# Reading a nanobody interface on a Devosia acetyltransferase

The surface this nanobody covers on a putative acetyltransferase from Devosia has two characters. Helices supply tyrosines and small nonpolar side chains, while neighbouring strands mix acidic residues with histidines and arginines. None of these binders has been made or assayed, so every structure and outcome is computed.

Target sequence: MSDSEILVRHARSSDSADIKALLDRSWRTHWAPHLDMGAWARYEAARPVEAYVDVYLGAMMVAERGGVVVGMYHLDDGMLHAIHVDSWAIGTGVGTVMMKEAERAGARRLDVRAFNARARAFYASRGWVEIDEHEDTEMGTPVRSIIMERL

Starting nanobody: EVQLVESGGGLVQPGGSLRLSCAASGRTSSIGYMAWFRQAPGQEREFVAGIKWIRIEMLYADSVRGRFTNSRDNSKNTLYLQMNSLRAEDTAVYYCAAIRLGRRVYGEDSGTYDYWGQGTLVTVSS

Predicted complex (target, then binder):
């Protein structure tokens, strides 16, 4: 079987369900283990992924491999609001392709949870610098977050 | 500093819709979270809806969930509140508020907010 190229393109209305599922898996895999049971309950009740995608789908980009959505990012006026690789596709180059595309398009600022050591190392390896740390919440649970910028 | 200016308030019938805007100016890159509060006569300000800006998370008071939609447009530095299915109890002065990035915890407590607009009146009446 031939290797599939990673294609980065604008999200379409038909991608909505796939993006929602991808973001839900990302949250449950990478954020939820660091949070309390109250955060899980609030997440299930509020359905924040659906609310986010329903408003911002038209501003999202997707990474596609072999007809399958494997990643997404959301960039607006230099702010990288989100960048996610589907959990089963991590370590396959998707994140690097999307991040390179976002950087070329002007991404200069992002926020990353302090507990996400892998993402912090990845951004640092691309020349992003941690410039500030602040308190935040994730579904009501206190967390630390870090602002990173690309100079 | 940051200045916030609300607009879009007015008189509307029950079941109607209204869209509020909050234009931000000044050092807007220092904003980490924005919210709408409202205050009816004789009441304390109450949280309506919030949006975290860098990591977008949209939060709503239970009384407005499903009826109101919060959003922000970075290029216009403007926060919006789309209010649908309006009821008499939604009558209030609506305020836009913002919190600076820093060591503060996000909250529904009006006392944690650094910047406030002057308010815009929404009246829902037959």
């Amino acid at each position: 079987m031939s290797d599939s190229e990673i294609l980065v393109r604008h999200a379409r209305s038909s991608d909505s369900a796939d993006i929602k599922a991808l973001l839900d898996r990302s949250w449950r895999t990478h954020w939820a283990p660091h949070l309390d049971m109250g955060a899980w309950a609030r997440y299930e009740a509020a359905r924040p992924v659906e609310a986010y995608v329903d408003v911002y789908l038209g501003a999202m980009m997707v990474a596609e491999r072999g007809g399958v959505v494997v990643g997404m990012y959301h960039l607006d006026d230099g702010m990288l609001h989100a960048i996610h690789v589907d959990s089963w596709a991590i370590g396959t180059g998707v994140g690097t392709v999307m991040m390179k595309e976002a950087e070329r398009a002007g991404a200069r600022r992002l926020d990353v949870r302090a507990f996400n050591a892998r993402a912090r190392a990845f951004y640092a390896s691309r020349g992003w610098v941690e410039i500030d740390e602040h308190e935040d919440t994730e579904m009501g649970t206190p967390v630390r977050s870090i602002i990173m910028e690309r100079l | 500093e940051v200045q916030l200016v609300e607009s879009g308030g007015g008189l509307v019938q029950p079941g109607g819709s209204l869209r509020l805007s909050c234009a931000a100016s000044g050092r807007t890159s220092s904003i980490g979270y924005m919210a709408w509060f409202r205050q009816a006569p004789g009441q304390e300000r109450e949280f309506v809806a919030g949006i975290k800006w860098i990591r977008i998370e949209m939060l709503y008071a239970d009384s407005v969930r499903g009826r109101f939609t919060n959003s922000r447009d970075n290029s216009k530095n403007t926060l919006y509140l789309q209010m649908n299915s309006l009821r008499a109890e939604d009558t209030a002065v609506y305020y836009c508020a913002a919190i600076r990035l820093g060591r503060r915890v996000y909250g529904e407590d009006s006392g944690t907010y650094d910047y406030w607009g002057q308010g815009t009146l929404v009246t829902v009446s037959s």

Numbering is sequential along each chain, without an antibody scheme. Substitutions always refer to the binder, whose variable loops are CDR1, CDR2 and CDR3.

## 1. I54R, R103S, R104L, V105A

Against the starting design, this variant is predicted to bind tighter and becomes the running best. In CDR2, R54 keeps isoleucine's contacts with target M79, H81 and D111. In CDR3, L104 settles against target E135, D136 and P142, where arginine only grazed E135; S103 stays peripheral and A105 loses a faint contact. Credit cannot be assigned from this variant alone.

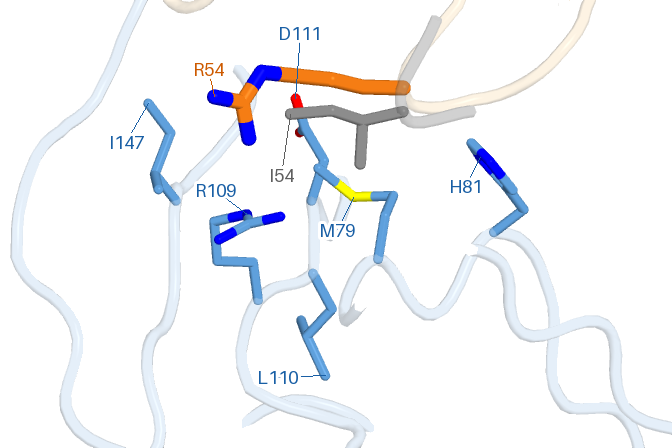
I54R, with the old side chain gray, the new one orange, and target residues including M79, H81 and D111 blue. In every panel, a dashed line is a polar contact in that particular model; the text follows the consensus of the predictions, so the two can differ.

## 2. R55I

In the prediction, R55I seems to hurt binding badly and is dropped. R55, in CDR2, lies against target W31, D111 and R113; with isoleucine, the binder has no reliable placement. A long, positive side chain probably suits the acidic D111, despite the like charge of R113.

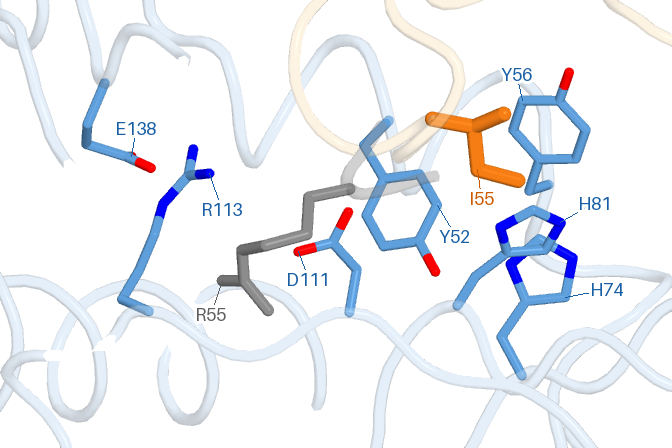
R55I laid onto the earlier pose, near target H81, D111 and R113.

## 3. R54F, R55Q, I56G, G102K

This set likely disfavors complex formation, by a large computed margin, and is discarded. No convincing complex emerges. Both CDR2 arginines facing target D111 are gone, and glycine removes the side chain that met target Y52, Y56 and H81. Any of these losses could matter, as could the new CDR3 lysine.

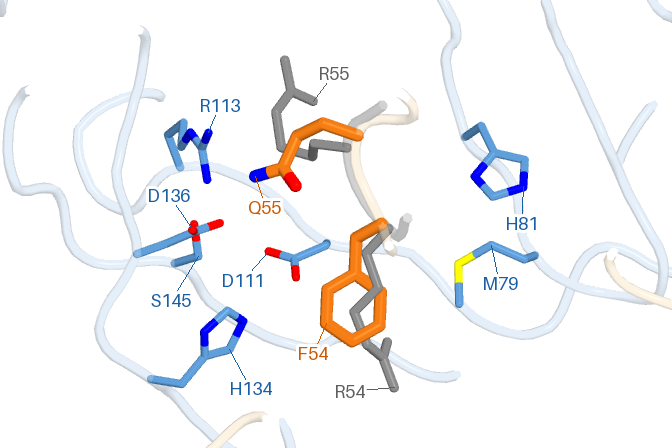
R54F and R55Q laid onto the earlier pose, near target M79, D111 and R113.

## 4. R54E, I56V, L101Q, L104R

Against the running best, this variant is predicted to bind far more weakly and is dropped. E54 puts a negative charge beside target D111 and loses the backbone hydrogen bond to H81. V56 no longer reaches target Y56, and Q101 only brushes target H134. A new salt bridge from R104 to target E135 apparently cannot compensate.

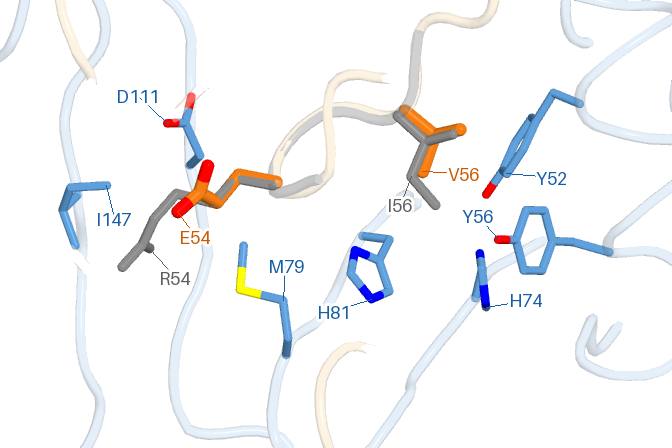
R54E and I56V with target Y52, Y56, H81 and D111.

## 5. S29E, G32N, M58I, G111K

These substitutions seem to help modelled binding, and all are carried forward. In CDR1, N32 gains a hydrogen bond to target D136. In CDR2, I58 keeps methionine's contacts with target A51 and V55 but not Y52, while binder I51 now meets target Y56. Compact isoleucine plausibly suits this nonpolar helix face, though its effect is not isolated. Positions 29 and 111 remain without lasting contacts.

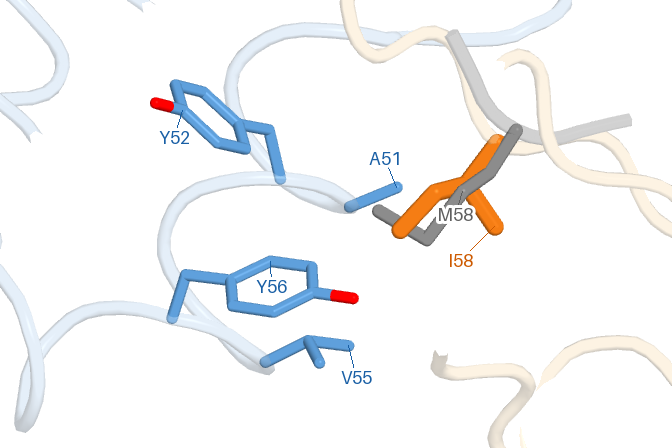
M58I with target A51, Y52, V55 and Y56.

## 6. E108D

E108D is expected to leave complex formation about unchanged and is not kept. Neither acid at this CDR3 position holds a target contact, which may be why shortening it matters little. Binder I58 gains contact with target Y56, without evident benefit.

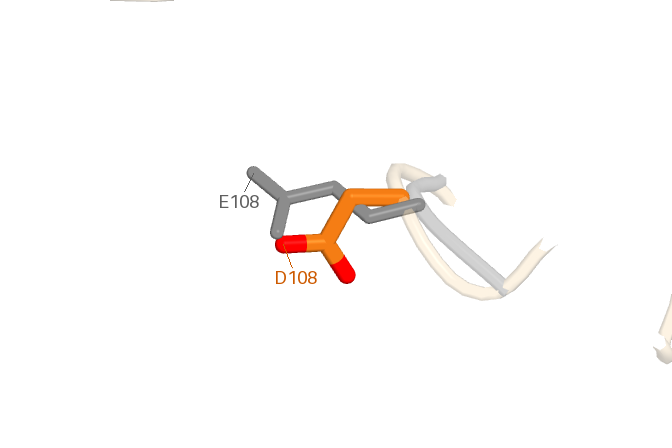
E108D, with no target residue close enough to draw.

## 7. L104F

The L104F variant and the running best are predicted to bind about equally, so leucine stays. Phenylalanine retains target P142 but gives up E135 and D136. Nonpolar contact with the proline may be what counts here, and either side chain supplies it.

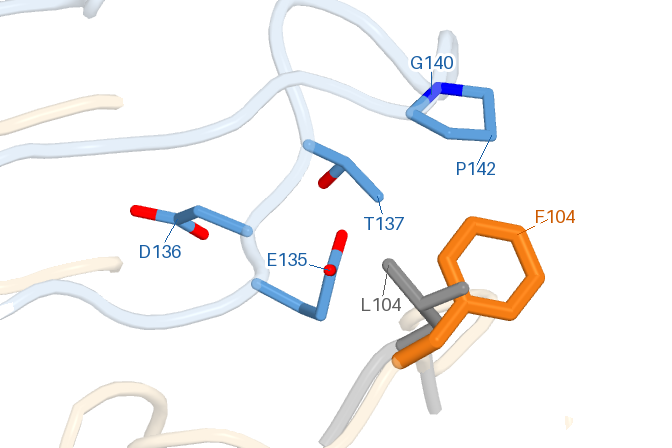
L104F with target E135, D136 and P142.

## 8. R54T, I56V, L101V, S103Q

This combination seems to hurt predicted binding severely and is set aside. In the running best, R54 now forms a salt bridge with target D111; threonine offers a neutral hydrogen bond instead. Both valines keep their predecessors' partners and Q103 reaches target P142, but binder E57 loses target M139 and binder I51 loses target Y56. The cost may therefore be spread across CDR2.

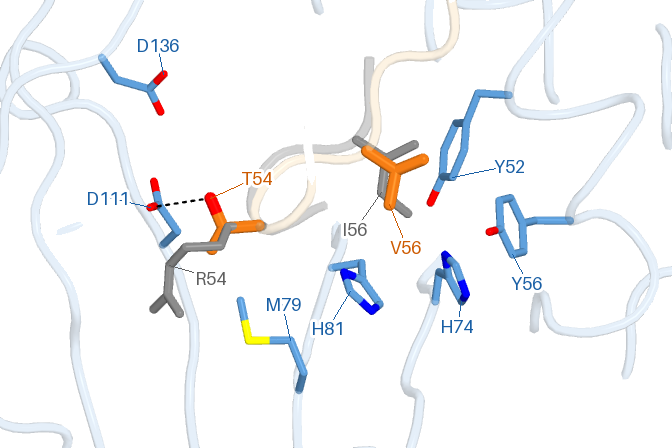
R54T and I56V with target Y52, Y56, M79 and D111.

## 9. S110E

S110E likely leaves complex formation unaffected, as modelled, and is not adopted. Neither serine nor glutamate at this CDR3 position engages the target, so the added charge has no obvious partner to attract or repel.

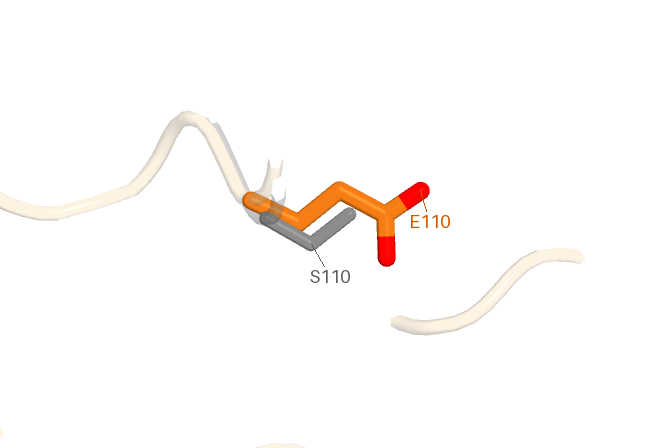
S110E, with no target residue close enough to draw.

## 10. I56N, E57D, I58P, S103R

Compared with the running best, this variant has far weaker predicted binding and is dropped. Its placement is uncertain, leaving only the old contacts to reason from. N56 brings a polar amide to a site facing target tyrosines, D57 shortens the residue that held target M139, and P58 may distort the backbone beside target A51 and V55.

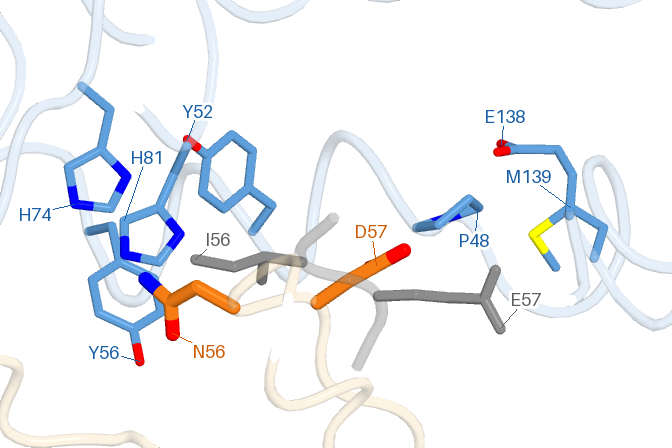
I56N and E57D laid onto the earlier pose, near target Y52, Y56 and M139.

## 11. K52R, R54M, I56F, I58F

These substitutions seem very damaging to computed binding and are not kept. No dependable complex is found. K52 had a salt bridge to target D136 and hydrogen bonds to T137, whose geometry arginine may not reproduce despite its matching charge. M54 cannot pair ionically with target D111, and the phenylalanines may crowd the isoleucine sites.

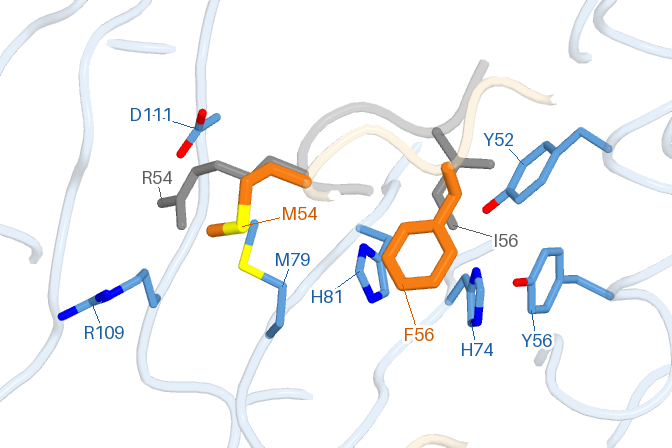
R54M and I56F laid onto the earlier pose, near target Y52, Y56 and D111.

## 12. R54Y, I56T, E57A, S103P

This set is predicted to disfavor complex formation strongly and is discarded. The binder finds no clear position. Plausible costs include losing the charge paired with target D111, placing a hydroxyl against target Y52 and Y56, and trimming the side chain that rested on target M139.

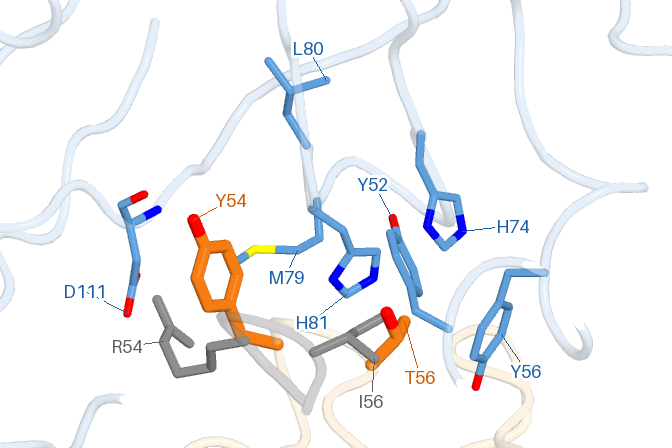
R54Y and I56T laid onto the earlier pose, near target Y56, M79 and D111.

## 13. R54K, R55D, I56Y, L104H

Next to the running best, this variant is expected to bind much more weakly and is dropped. Its contacts cannot be assigned reliably. K54 preserves a positive charge, but D55 reverses one near target D111, inviting repulsion. Tyrosine may also be too large for binder position 56.

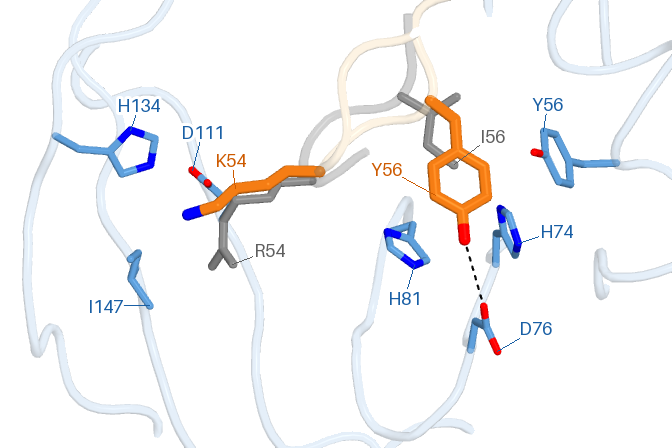
R54K and I56Y with target Y56, H81 and D111.

## 14. Y33T

Y33T seems to help predicted binding and joins the running best. Neither side chain at this CDR1 position steadily touches the target. Elsewhere, binder I58 gains target Y56 and framework R65 hydrogen-bonds to the backbone of target A46, while binder N32 loses its bond to target D136. The effect may be indirect; the contacts do not clearly explain it.

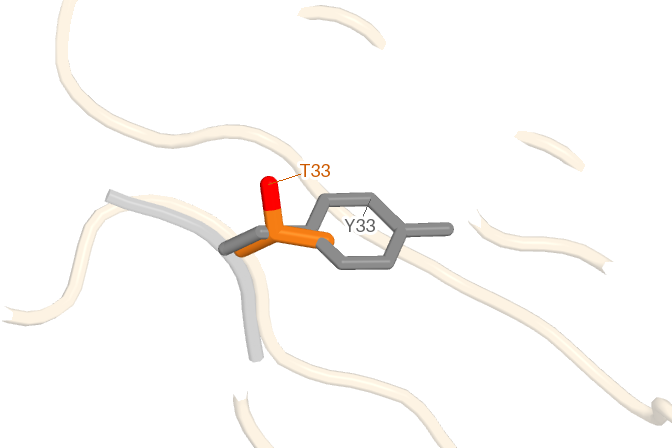
Y33T, with no target residue close enough to draw.

## 15. R54S, I56L, I58Y, L101F

Together these likely disfavor complex formation, with a large predicted loss, and none is kept. No trustworthy arrangement emerges. Serine cannot form the salt bridge to target D111, and the other substitutions reshape or enlarge side chains that fitted against target Y52, V55 and H134. Hydrophobic character alone may not suffice.

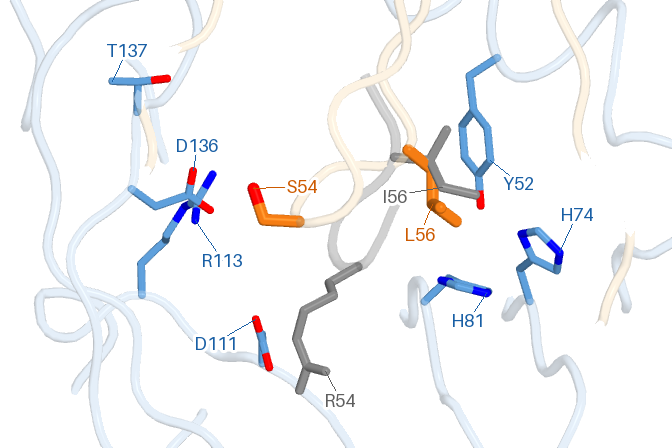
R54S and I56L laid onto the earlier pose, near target Y52, H81 and D111.

## 16. R54I

Against the running best, R54I is predicted to bind more weakly, so arginine stays. Isoleucine still touches target M79 and D111 and keeps the backbone hydrogen bond to H81, but the salt bridge disappears. Binder I58 also loses target Y56. This reversal isolates one substitution from the first variant and suggests that arginine's charge contributes.

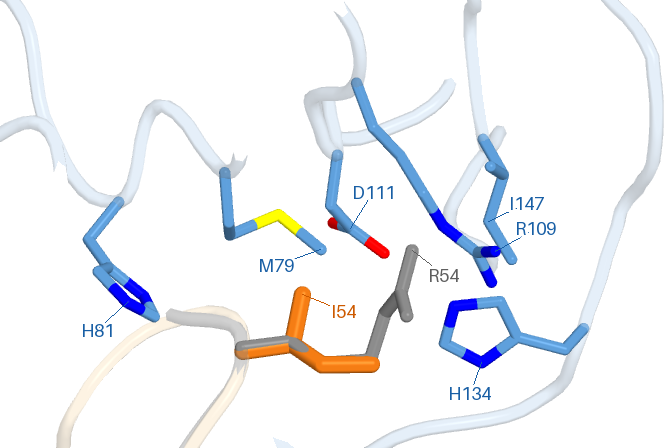
R54I with target M79, H81, R109 and D111.

## 17. N32L, R55N, L59V, S103R

This group seems to hurt modelled binding greatly and is dropped. The binder cannot be placed with confidence. N32, L59 and S103 only skimmed the target, whereas R55 lay against target D111 and R113 and hydrogen-bonded to the D111 backbone. Given R55I, the shorter, neutral N55 is the leading suspect, though it is not tested alone.

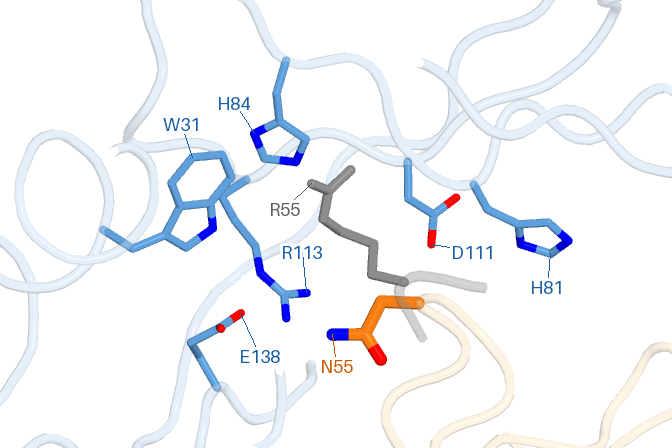
R55N laid onto the earlier pose, near target W31, D111 and R113.

## 18. R55N, I56E, L59I, A105T

These substitutions are expected to disfavor complex formation heavily and are discarded. Again no credible complex results. Positions 59 and 105 had only glancing contacts, so the likelier causes are losing R55 and pushing a charged glutamate against target Y52 and Y56, where shedding its water would be costly.

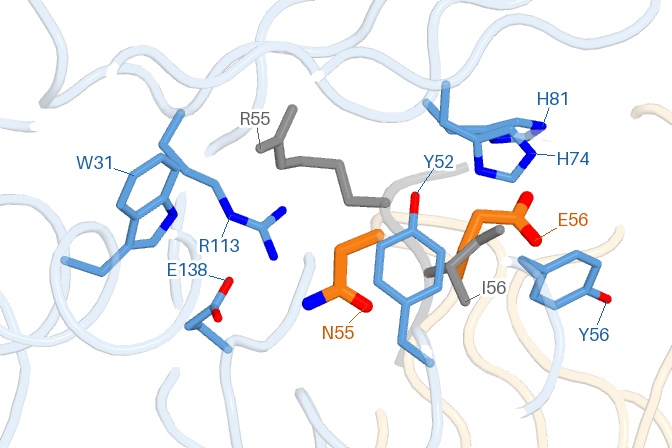
R55N and I56E laid onto the earlier pose, near target Y52, Y56 and R113.

## What this target wants from a binder

The overall best is variant 14, which carries S29E, G32N, Y33T, I54R, M58I, R103S, R104L, V105A and G111K. It is predicted to bind far better than the start, with a confidently modelled interface.

Final nanobody: EVQLVESGGGLVQPGGSLRLSCAASGRTESINTMAWFRQAPGQEREFVAGIKWRRIEILYADSVRGRFTNSRDNSKNTLYLQMNSLRAEDTAVYYCAAIRLGSLAYGEDSKTYDYWGQGTLVTVSS

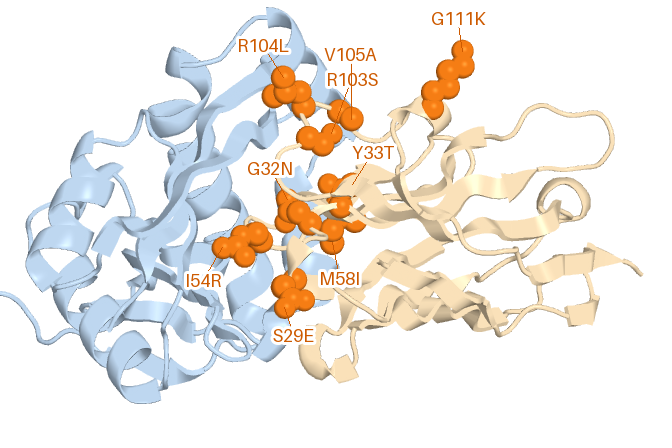
The final complex, with the target pale blue, the binder pale orange and side chains that differ from the start as orange spheres.

The predictions favor an interface carried by CDR2. Its positive side chains meet the target's acids: K52 pairs with target D136, R54 pairs with target D111, and R55 bonds to that residue's backbone. Single substitutions support arginine at both 54 and 55, most strongly at 55. Binder I51, W53, I56 and I58 form a hydrophobic cluster around target Y56, while E57 holds target M139.

CDR3 adds nonpolar support, with L101 on target H134, Y106 on target R42, M139 and G140, and leucine or phenylalanine at 104 on target P142. Away from direct contact, threonine is favored over tyrosine at binder position 33, while the substitutions tried at 108 and 110 make little difference.

The predictions argue against replacing either CDR2 arginine or putting an acid beside target D111. They also favor keeping binder I56: every variant altering it fares far worse, although each carries other substitutions too.